A nanobody against SufE from Aliidiomarina

A lone tryptophan marked the site, sharing a helical surface with a tyrosine, a pair of leucines and a generous supply of arginines. That surface belonged to the Fe-S metabolism protein SufE from Aliidiomarina, and the binder set against it was a nanobody. All structures and outcomes here were computed by a structural model, so they are plausible forecasts that no experiment has checked.

The target sequence: MTWPTADEIQTSLQQANGWEARYRLLLQWARHLTAEDLAERSNDNYVDGCEAAVWLDYTVKSDATLYFQADSESRLIRGLLVVLFAPLQNQTPATIANFDFNAWLTTCQLTHQLTPSRTNGLYQITLRAQALSRSLQP

The starting nanobody: QVQLVEYGGGSVQAGGYLRLSCVASGSWDSIVLTGWYRQAPGKERELVASILDEGITFYADSVKGRFTISRDNAKNTVYLQMNSLKPEDTAVYYCAALSDDSDDYNYWGQGTQVTVSS

Backbone model:
């Protein structure tokens, strides 16, 4: 099962009738994350500051783009991770380091449905991903 | 397997209240989303309210401020408190549940009639 593209995610979320329909899309997309994609859940890849446990790792591909692996104990958070990382998958470290997550979440019409605690958790995840990407720039 | 049974329907005057219950039996822990839908004669079934297993709730605009959804995990029950009822709330109300292995609501109750007289 292939990860949905950023364009597919944007289109689906923008066309959804109301925020319950958007949350159902998140629950459906959560199925694209599997424990097998993330080799290990450890203190080294744990993302602090999230409401539910979140783990984040990455692979540097031969073309110097990144592929992120992630997991969470919460199905809703797994769906949010799919949304969050879809535009980052197979991108260069420079592109990821400069990505505007606030604009992305606004485009997806998700900014009004997130609790303050969940918003902070996503922010910590974006900080972690961008910090990793900056460390990989030449 | 999950079976859903609705309780609490009936007839009430406009401005009144009712409380619906949806009692689940079976694999409650596999249910990630529970909702109330309603269908008036000649209309499509519409979402009224839903609640995630994590406690996040959703309401149709037509019922916001009047209806409250809640869940009691000890009793495997989801409630719909319906206040300030209007004749347009008249419908058959269905409880529905989404399991963690499904893309859409895969368990439905038989429905309970709510009638609001002017």
């Amino acid at each position: 099962m292939t990860w949905p593209t950023a364009d597919e995610i944007q289109t689906s979320l923008q066309q959804a009738n109301g925020w319950e329909a958007r949350y159902r899309l998140l629950l459906q997309w959560a199925r694209h994350l599997t424990a097998e994609d993330l080799a290990e859940r450890s203190n080294d890849n744990y993302v602090d500051g999230c409401e539910a446990a979140v783990w984040l790792d990455y692979t540097v591909k031969s073309d110097a783009t990144l592929y992120f692996q992630a997991d969470s104990e919460s199905r809703l958070i797994r769906g949010l991770l799919v949304v969050l990382f879809a535009p980052l998958q197979n991108q260069t470290p420079a592109t990821i380091a400069n990505f505007d997550f606030n604009a992305w979440l606004t485009t997806c019409q998700l900014t009004h449905q997130l609790t303050p605690s969940r918003t902070n958790g996503l922010y910590q995840i974006t900080l972690r991903a961008q910090a990793l990407s900056r460390s990989l720039q030449p | 397997q999950v079976q859903l049974v609705e309780y609490g329907g009936g007839s009430v005057q406009a401005g009144g209240y009712l409380r619906l219950s949806c009692v689940a039996s079976g694999s409650w822990d596999s249910i990630v989303l529970t909702g109330w839908y309603r269908q008036a004669p000649g209309k499509e079934r519409e979402l009224v309210a839903s609640i995630l297993d994590e406690g996040i709730t959703f309401y149709a605009d037509s019922v916001k401020g009047r209806f409250t959804i809640s869940r009691d995990n000890a009793k495997n029950t989801v409630y719909l408190q319906m206040n300030s009822l209007k004749p347009e709330d008249t419908a058959v109300y269905y409880c529905a549940a989404l399991s963690d292995d499904s893309d859409d609501y895969n368990y439905w109750g038989q429905g309970t009639q709510v009638t609001v007289s002017s």

Positions were counted straight along each chain, without an antibody numbering scheme. In the starting model, the nanobody's F58 in CDR2 lay against the target's W19, E20 and Y23, and its L52 against Y23 and L27. Binder acids faced target arginines, with E54 pairing with R118, D103 with R31 and D104 with R24. Each mutant was built on the best design so far, the incumbent, and compared with it.

1. The first mutation was L98V, in CDR3, where the leucine only grazed the target's L27. Predicted binding was essentially unchanged, and the starting design stayed in place. The model could not position this mutant reliably, so the valine's contacts were unknown. Shortening a side chain with so marginal a contact may simply have put little at stake.

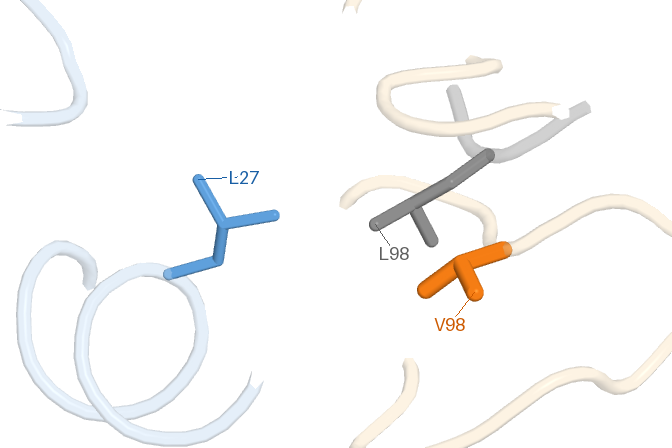
The binder's L98V is shown beside the target's L27, with the old side chain in gray, the new one in orange and target residues in blue. Throughout, dashed lines are the polar contacts of just the one model drawn; the text counts only contacts that most of the models share.

2. Next came T34I/D101R. The binder's T34, in CDR1, had no lasting contact with the target, while D101, in CDR3, hydrogen-bonded through its backbone to the target's R31. The predicted effect was negative, and the pair was dropped. No trustworthy pose emerged. Replacing an acid with an arginine near R31 could have caused repulsion, but this mutant could not separate the two mutations.

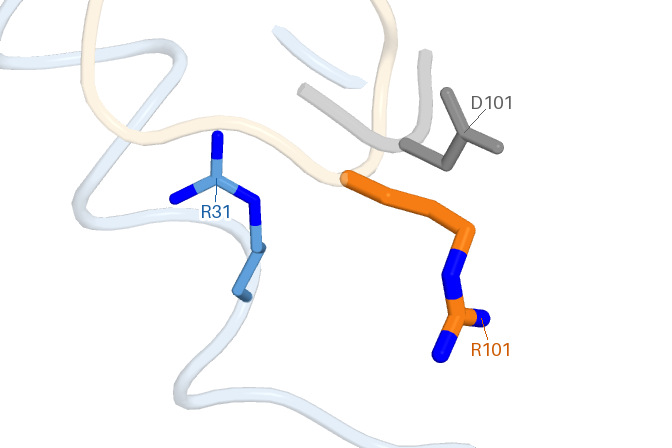
The binder's D101R is shown with the target's R31.

3. I56S/F58W altered two CDR2 residues. I56 had brushed the target's Y23, L76 and R118, and F58 had rested on W19, E20 and Y23. Expected affinity stayed about level, so neither mutation was kept. The pose was too uncertain to show whether the larger ring fitted, or whether a gain at one position had offset a loss at the other.

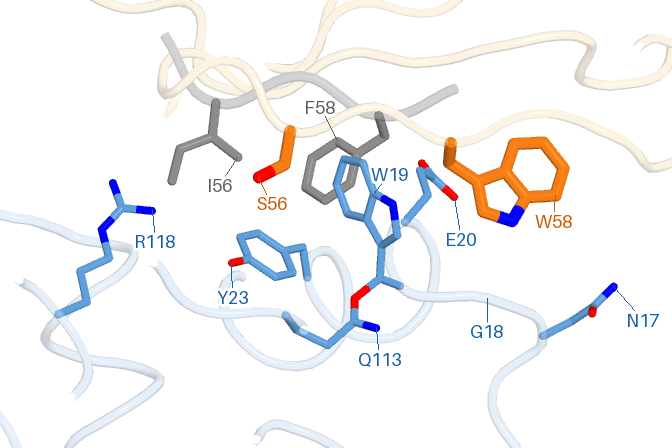
The binder's I56S/F58W is shown among the target's W19, E20, Y23, R118 and nearby residues.

4. D103S replaced a CDR3 aspartate that formed a salt bridge with the target's R31, leaned on Q28 and hydrogen-bonded to Q28 through its backbone. The mutation made no real difference to predicted binding and was set aside. Again the complex could not be modelled with confidence. Serine cannot form a salt bridge, so that charge pair may have been worth little in the starting design.

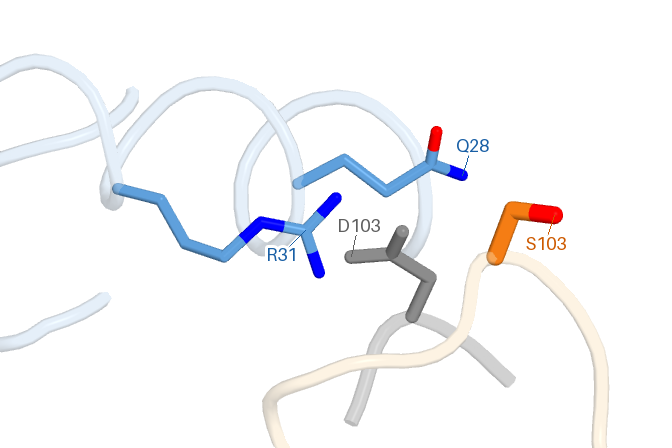
The binder's D103S is shown with the target's Q28 and R31.

5. V32A trimmed a CDR1 valine that had only a glancing contact with the target's R75. It was expected to enhance affinity, and this mutant became the incumbent. The alanine settled against both L27 and R75. The binder's D29 gained a backbone hydrogen bond to R75 and its D53 a salt bridge to the same arginine, while backbone bonds from D100 to R75 and from D101 to R31 were lost. Removing the valine's branches probably let the loop sit closer, so that a smaller residue made better contact.

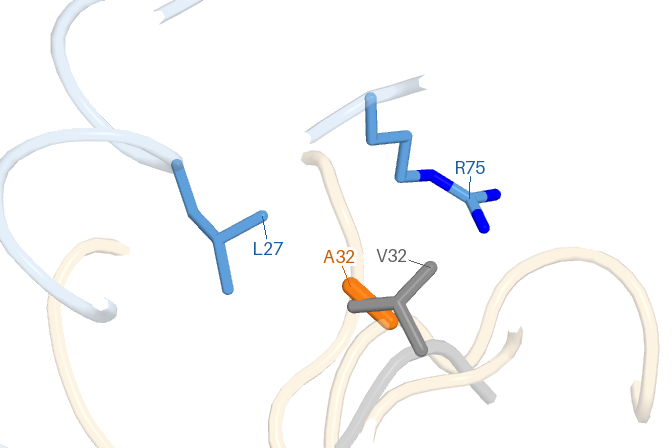
The binder's V32A is shown with the target's L27 and R75.

6. L98I tested the CDR3 leucine that, in the incumbent, lay against the target's R24. The predicted effect was neutral, and leucine was retained. Isoleucine lay against R24 too, although the binder's S102 lost a backbone hydrogen bond to R31. Together with the earlier valine, this suggested that position 98 was fairly indifferent to the shape of its aliphatic side chain.

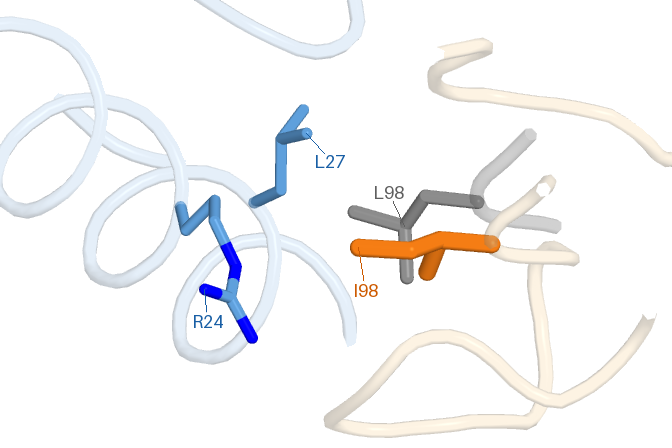
The binder's L98I is shown with the target's R24 and L27.

7. L52Y put an aromatic ring into CDR2, where the leucine had been in contact with the target's Y23 and L27. Predicted binding was much weaker, and the mutant was discarded. The model found no dependable arrangement for the complex. A hydrophobic patch can look inviting for a ring, but the likely explanation was that this one left too little room for a long, rigid side chain.

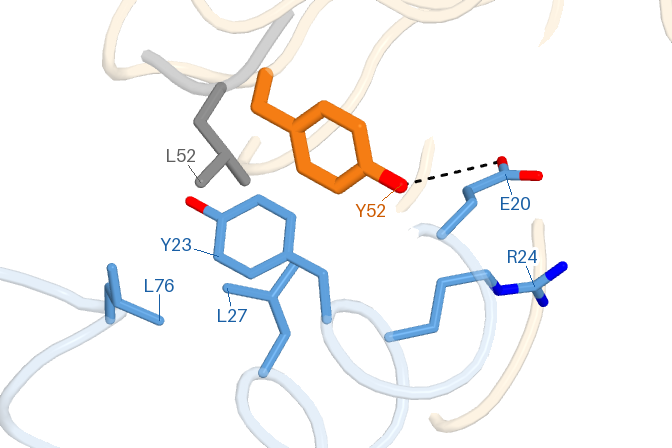
The binder's L52Y is shown with the target's E20, Y23, R24, L27 and L76.

8. L52T exchanged the same leucine, with its contacts to Y23 and L27, for a short polar residue. This time predicted binding was much stronger, and the mutant took over as incumbent, carrying V32A with it. Threonine kept the contact with Y23 and gave up L27. The binder's E54 gained a hydrogen bond to the backbone of the target's L76, and D100 a backbone hydrogen bond to R31. Leucine had perhaps acted as a wedge, holding neighboring polar groups away from their partners, which would also fit the result with tyrosine.

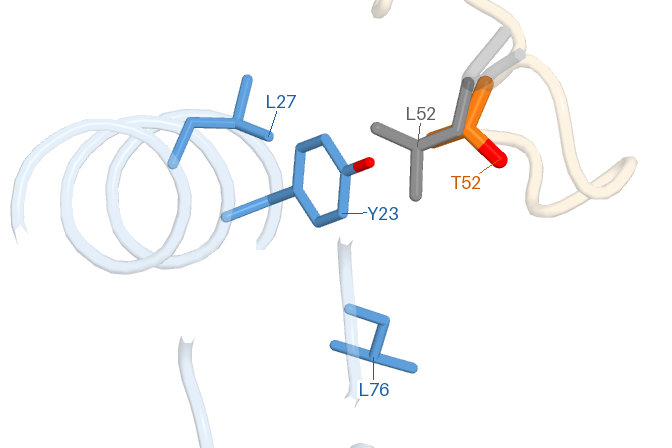
The binder's L52T is shown with the target's Y23, L27 and L76.

9. A32E introduced an acid in CDR1, where the alanine nestled against the target's L27 and R75. The mutation was expected to reduce affinity sharply, so alanine stayed. With no reliable pose, the reason could only be inferred. Glutamate might pair with an arginine, but here it would also have pushed a longer, charged side chain against a leucine, in a space that seemed tight even for valine.

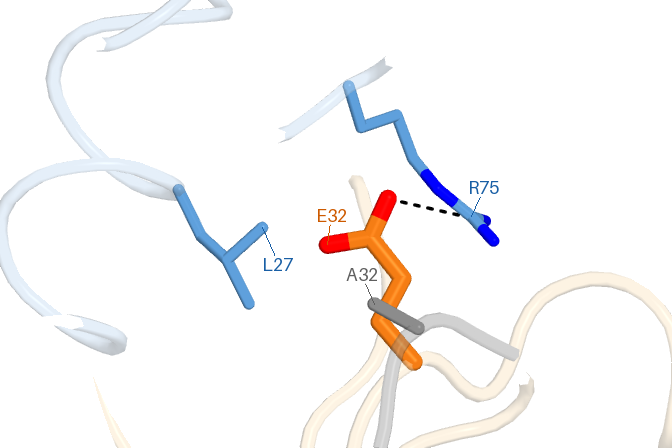
The binder's A32E is shown with the target's L27 and R75.

10. A32Y offered L27 and R75 an aromatic ring in place of that alanine. The predicted effect was strongly negative, and the incumbent held. Tyrosine still touched both target residues, but the nanobody shifted its pose. Although the binder's I56 came onto Y23, D29 lost its backbone bond to R75, L33 left E20 and T52 left Y23. The ring apparently made room for itself by displacing the binder, in keeping with alanine having fared best of the residues tried here.

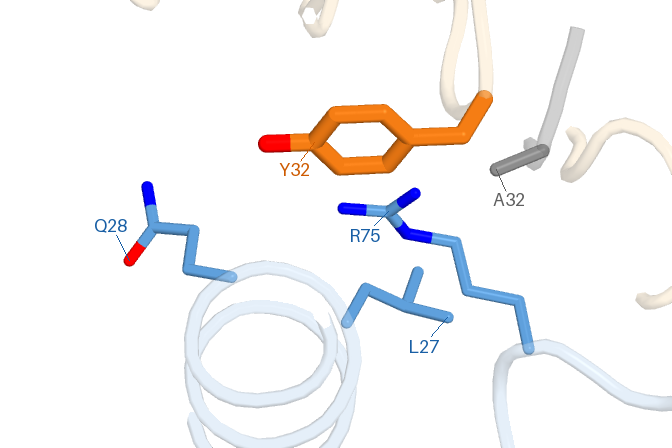
The binder's A32Y is shown with the target's L27, Q28 and R75.

11. D100S removed a CDR3 acid that, in the incumbent, formed a salt bridge with the target's R75 and a backbone hydrogen bond with R31. Binding was predicted to be weaker, and aspartate was kept. Serine merely rested against R75, with neither polar interaction surviving. The missing charge was a likely cause, though this mutant could not distinguish it from the missing backbone bond.

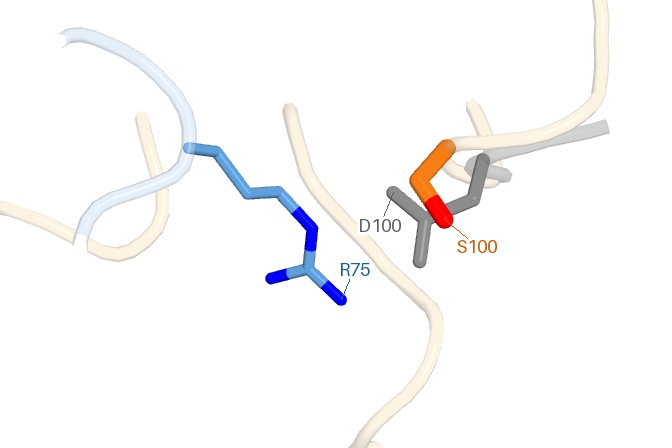
The binder's D100S is shown with the target's R75.

12. T34I/T52S combined changes in CDR1 and CDR2. T34 still had no steady partner on the target, and T52 sat against Y23. Together they were expected to enhance affinity, and both joined V32A in a new incumbent. Serine stayed against Y23, while I34 made no steady target contact. The binder's L33 lost E20 and gained L27, and I56 came to rest on Y23. A still smaller residue at 52 may have allowed closer seating, or isoleucine may have adjusted CDR1 from within; neither was tested alone. The result did make D101R the likelier source of the loss in mutant 2, though the background differed.

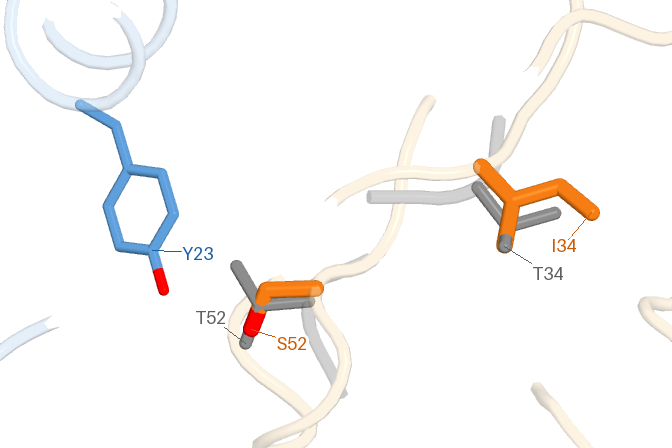
The binder's T34I/T52S is shown with the target's Y23.

13. F58Y added a hydroxyl to the CDR2 ring that lay across the target's W19, E20 and Y23. Small as the change was, predicted binding became far weaker, and phenylalanine remained. The tyrosine held on to E20 alone. The binder's L33 moved from L27 back to E20, and I56 came off Y23. The hydroxyl probably could not be accommodated where the ring had sat, pulling it away from the target's aromatic residues. Since the earlier mutant with tryptophan had come out level, size alone was an unconvincing explanation.

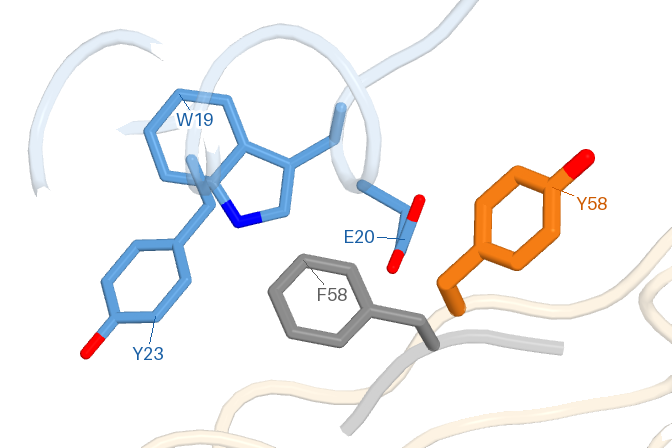
The binder's F58Y is shown with the target's W19, E20 and Y23.

14. D53S/D103I took away two acids. D53, in CDR2, lay against the target's R75 and formed a salt bridge with it, while D103, in CDR3, touched Q28 and paired with R31. The double mutant was expected to reduce affinity and was not carried forward. S53 made a hydrogen bond to R75 and I103 still touched Q28, but both salt bridges were gone. The earlier neutral result for D103S pointed tentatively to D53, although that was a different substitution in a different background, with an uncertain pose.

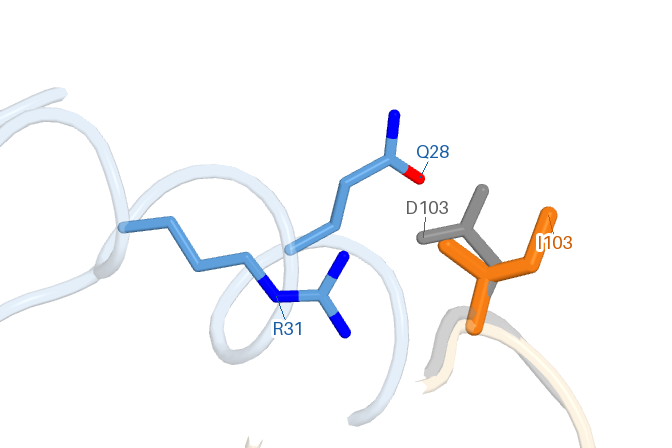
The binder's D103I is shown with the target's Q28 and R31.

15. L33A shortened the CDR1 leucine that reached the target's Y23, R24 and L27. A large negative effect was predicted, leaving the incumbent in place. Alanine made no steady contact with the target. The binder's S52 gained a hydrogen bond to Y23, but L98 lost its contact with R24 and Y105 its hydrogen bond to E20. Unlike its neighbor at 32, this position seemed to need bulk, both to cover the helix and to keep nearby CDR3 contacts in place.

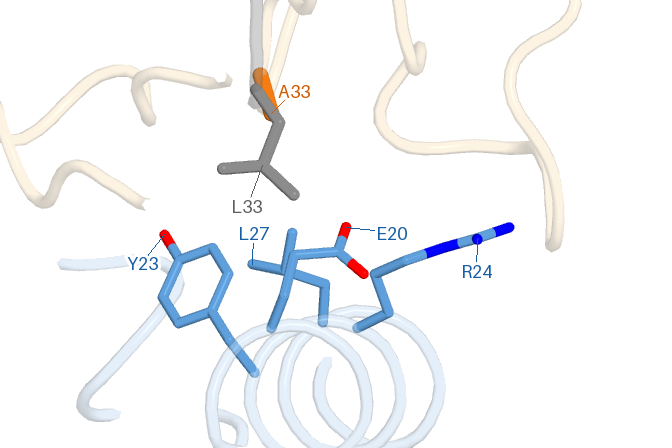
The binder's L33A is shown with the target's E20, Y23, R24 and L27.

16. D100P put proline in place of the CDR3 aspartate that paired with the target's R75 and bonded through its backbone to R31. Weaker binding was predicted, so the mutation was not adopted. Proline preserved the backbone bond and touched R75, but the salt bridge disappeared. In CDR1, D29 lost its bond to R75, and both A32 and L33 lost L27. Serine and proline had each removed the charge, which made it the simplest shared explanation, though proline's rigidity may have contributed.

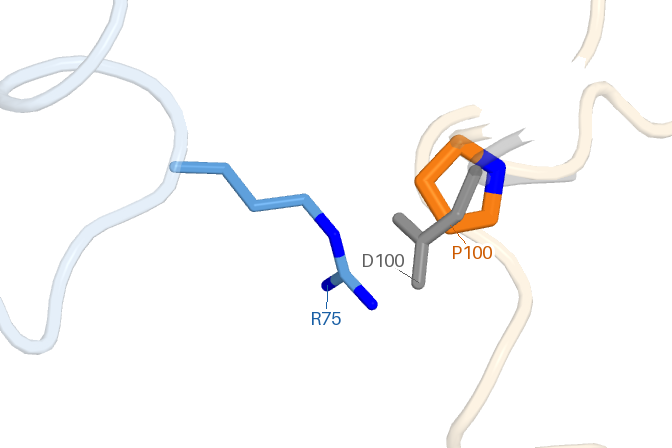
The binder's D100P is shown with the target's R75.

17. D101Y changed the neighboring CDR3 aspartate, which by then only skimmed the target's R31. Predicted affinity hardly moved, and the incumbent was unchanged. Tyrosine skimmed R31 just as lightly. The position appeared to lie at the fringe of the interface, where even a large neutral side chain mattered little.

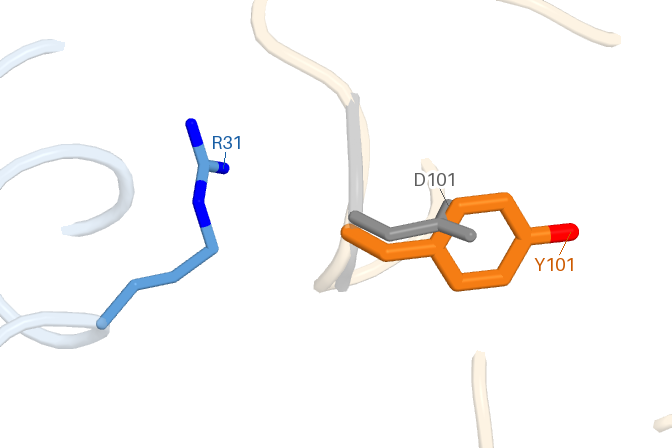
The binder's D101Y is shown with the target's R31.

The best design overall was mutant 12, which differed from the start by V32A/T34I/L52S. Its predicted binding was far stronger than that of the starting nanobody, and its interface was modelled with confidence.

The final sequence: QVQLVEYGGGSVQAGGYLRLSCVASGSWDSIALIGWYRQAPGKERELVASISDEGITFYADSVKGRFTISRDNAKNTVYLQMNSLKPEDTAVYYCAALSDDSDDYNYWGQGTQVTVSS

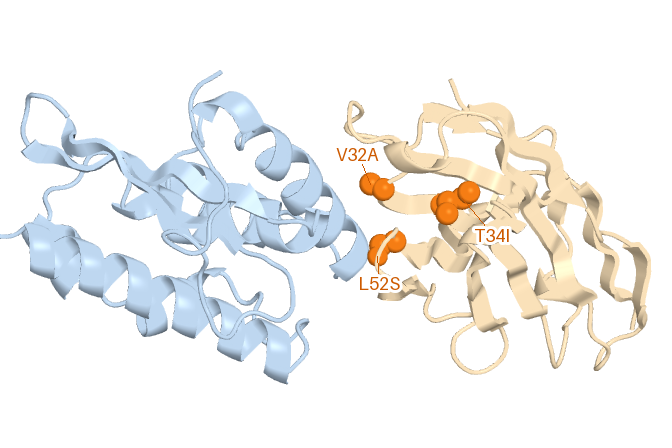
The whole final complex is shown with the target in pale blue, the binder in pale orange and the side chains that differ from the start as orange spheres.

What, then, did this target want? The predictions favored a close hydrophobic fit along its helix, with the binder's leucine at 33 covering Y23, R24 and L27, and its phenylalanine at 58 lying across W19, E20 and Y23. They also favored small residues alongside: alanine at 32, against L27 and R75, and serine or threonine at 52, against Y23. Isoleucine at 34 accompanied a gain, but its own contribution remained unresolved.

Around that core, the predictions favored acids facing the target's arginines. The evidence was clearest for the binder's D100 and less direct for D53, both paired with R75. E54 with R118 and D104 with R24 fitted the pattern but were never mutated, and the value of D103 with R31 was uncertain. Positions 98 and 101 looked more forgiving, although arginine at 101 was suspect. The changes the predictions argued against were a bulky or acidic residue at 32, tyrosine at 52 or 58, shrinking the leucine at 33 to alanine, and removing the negative charge at 100.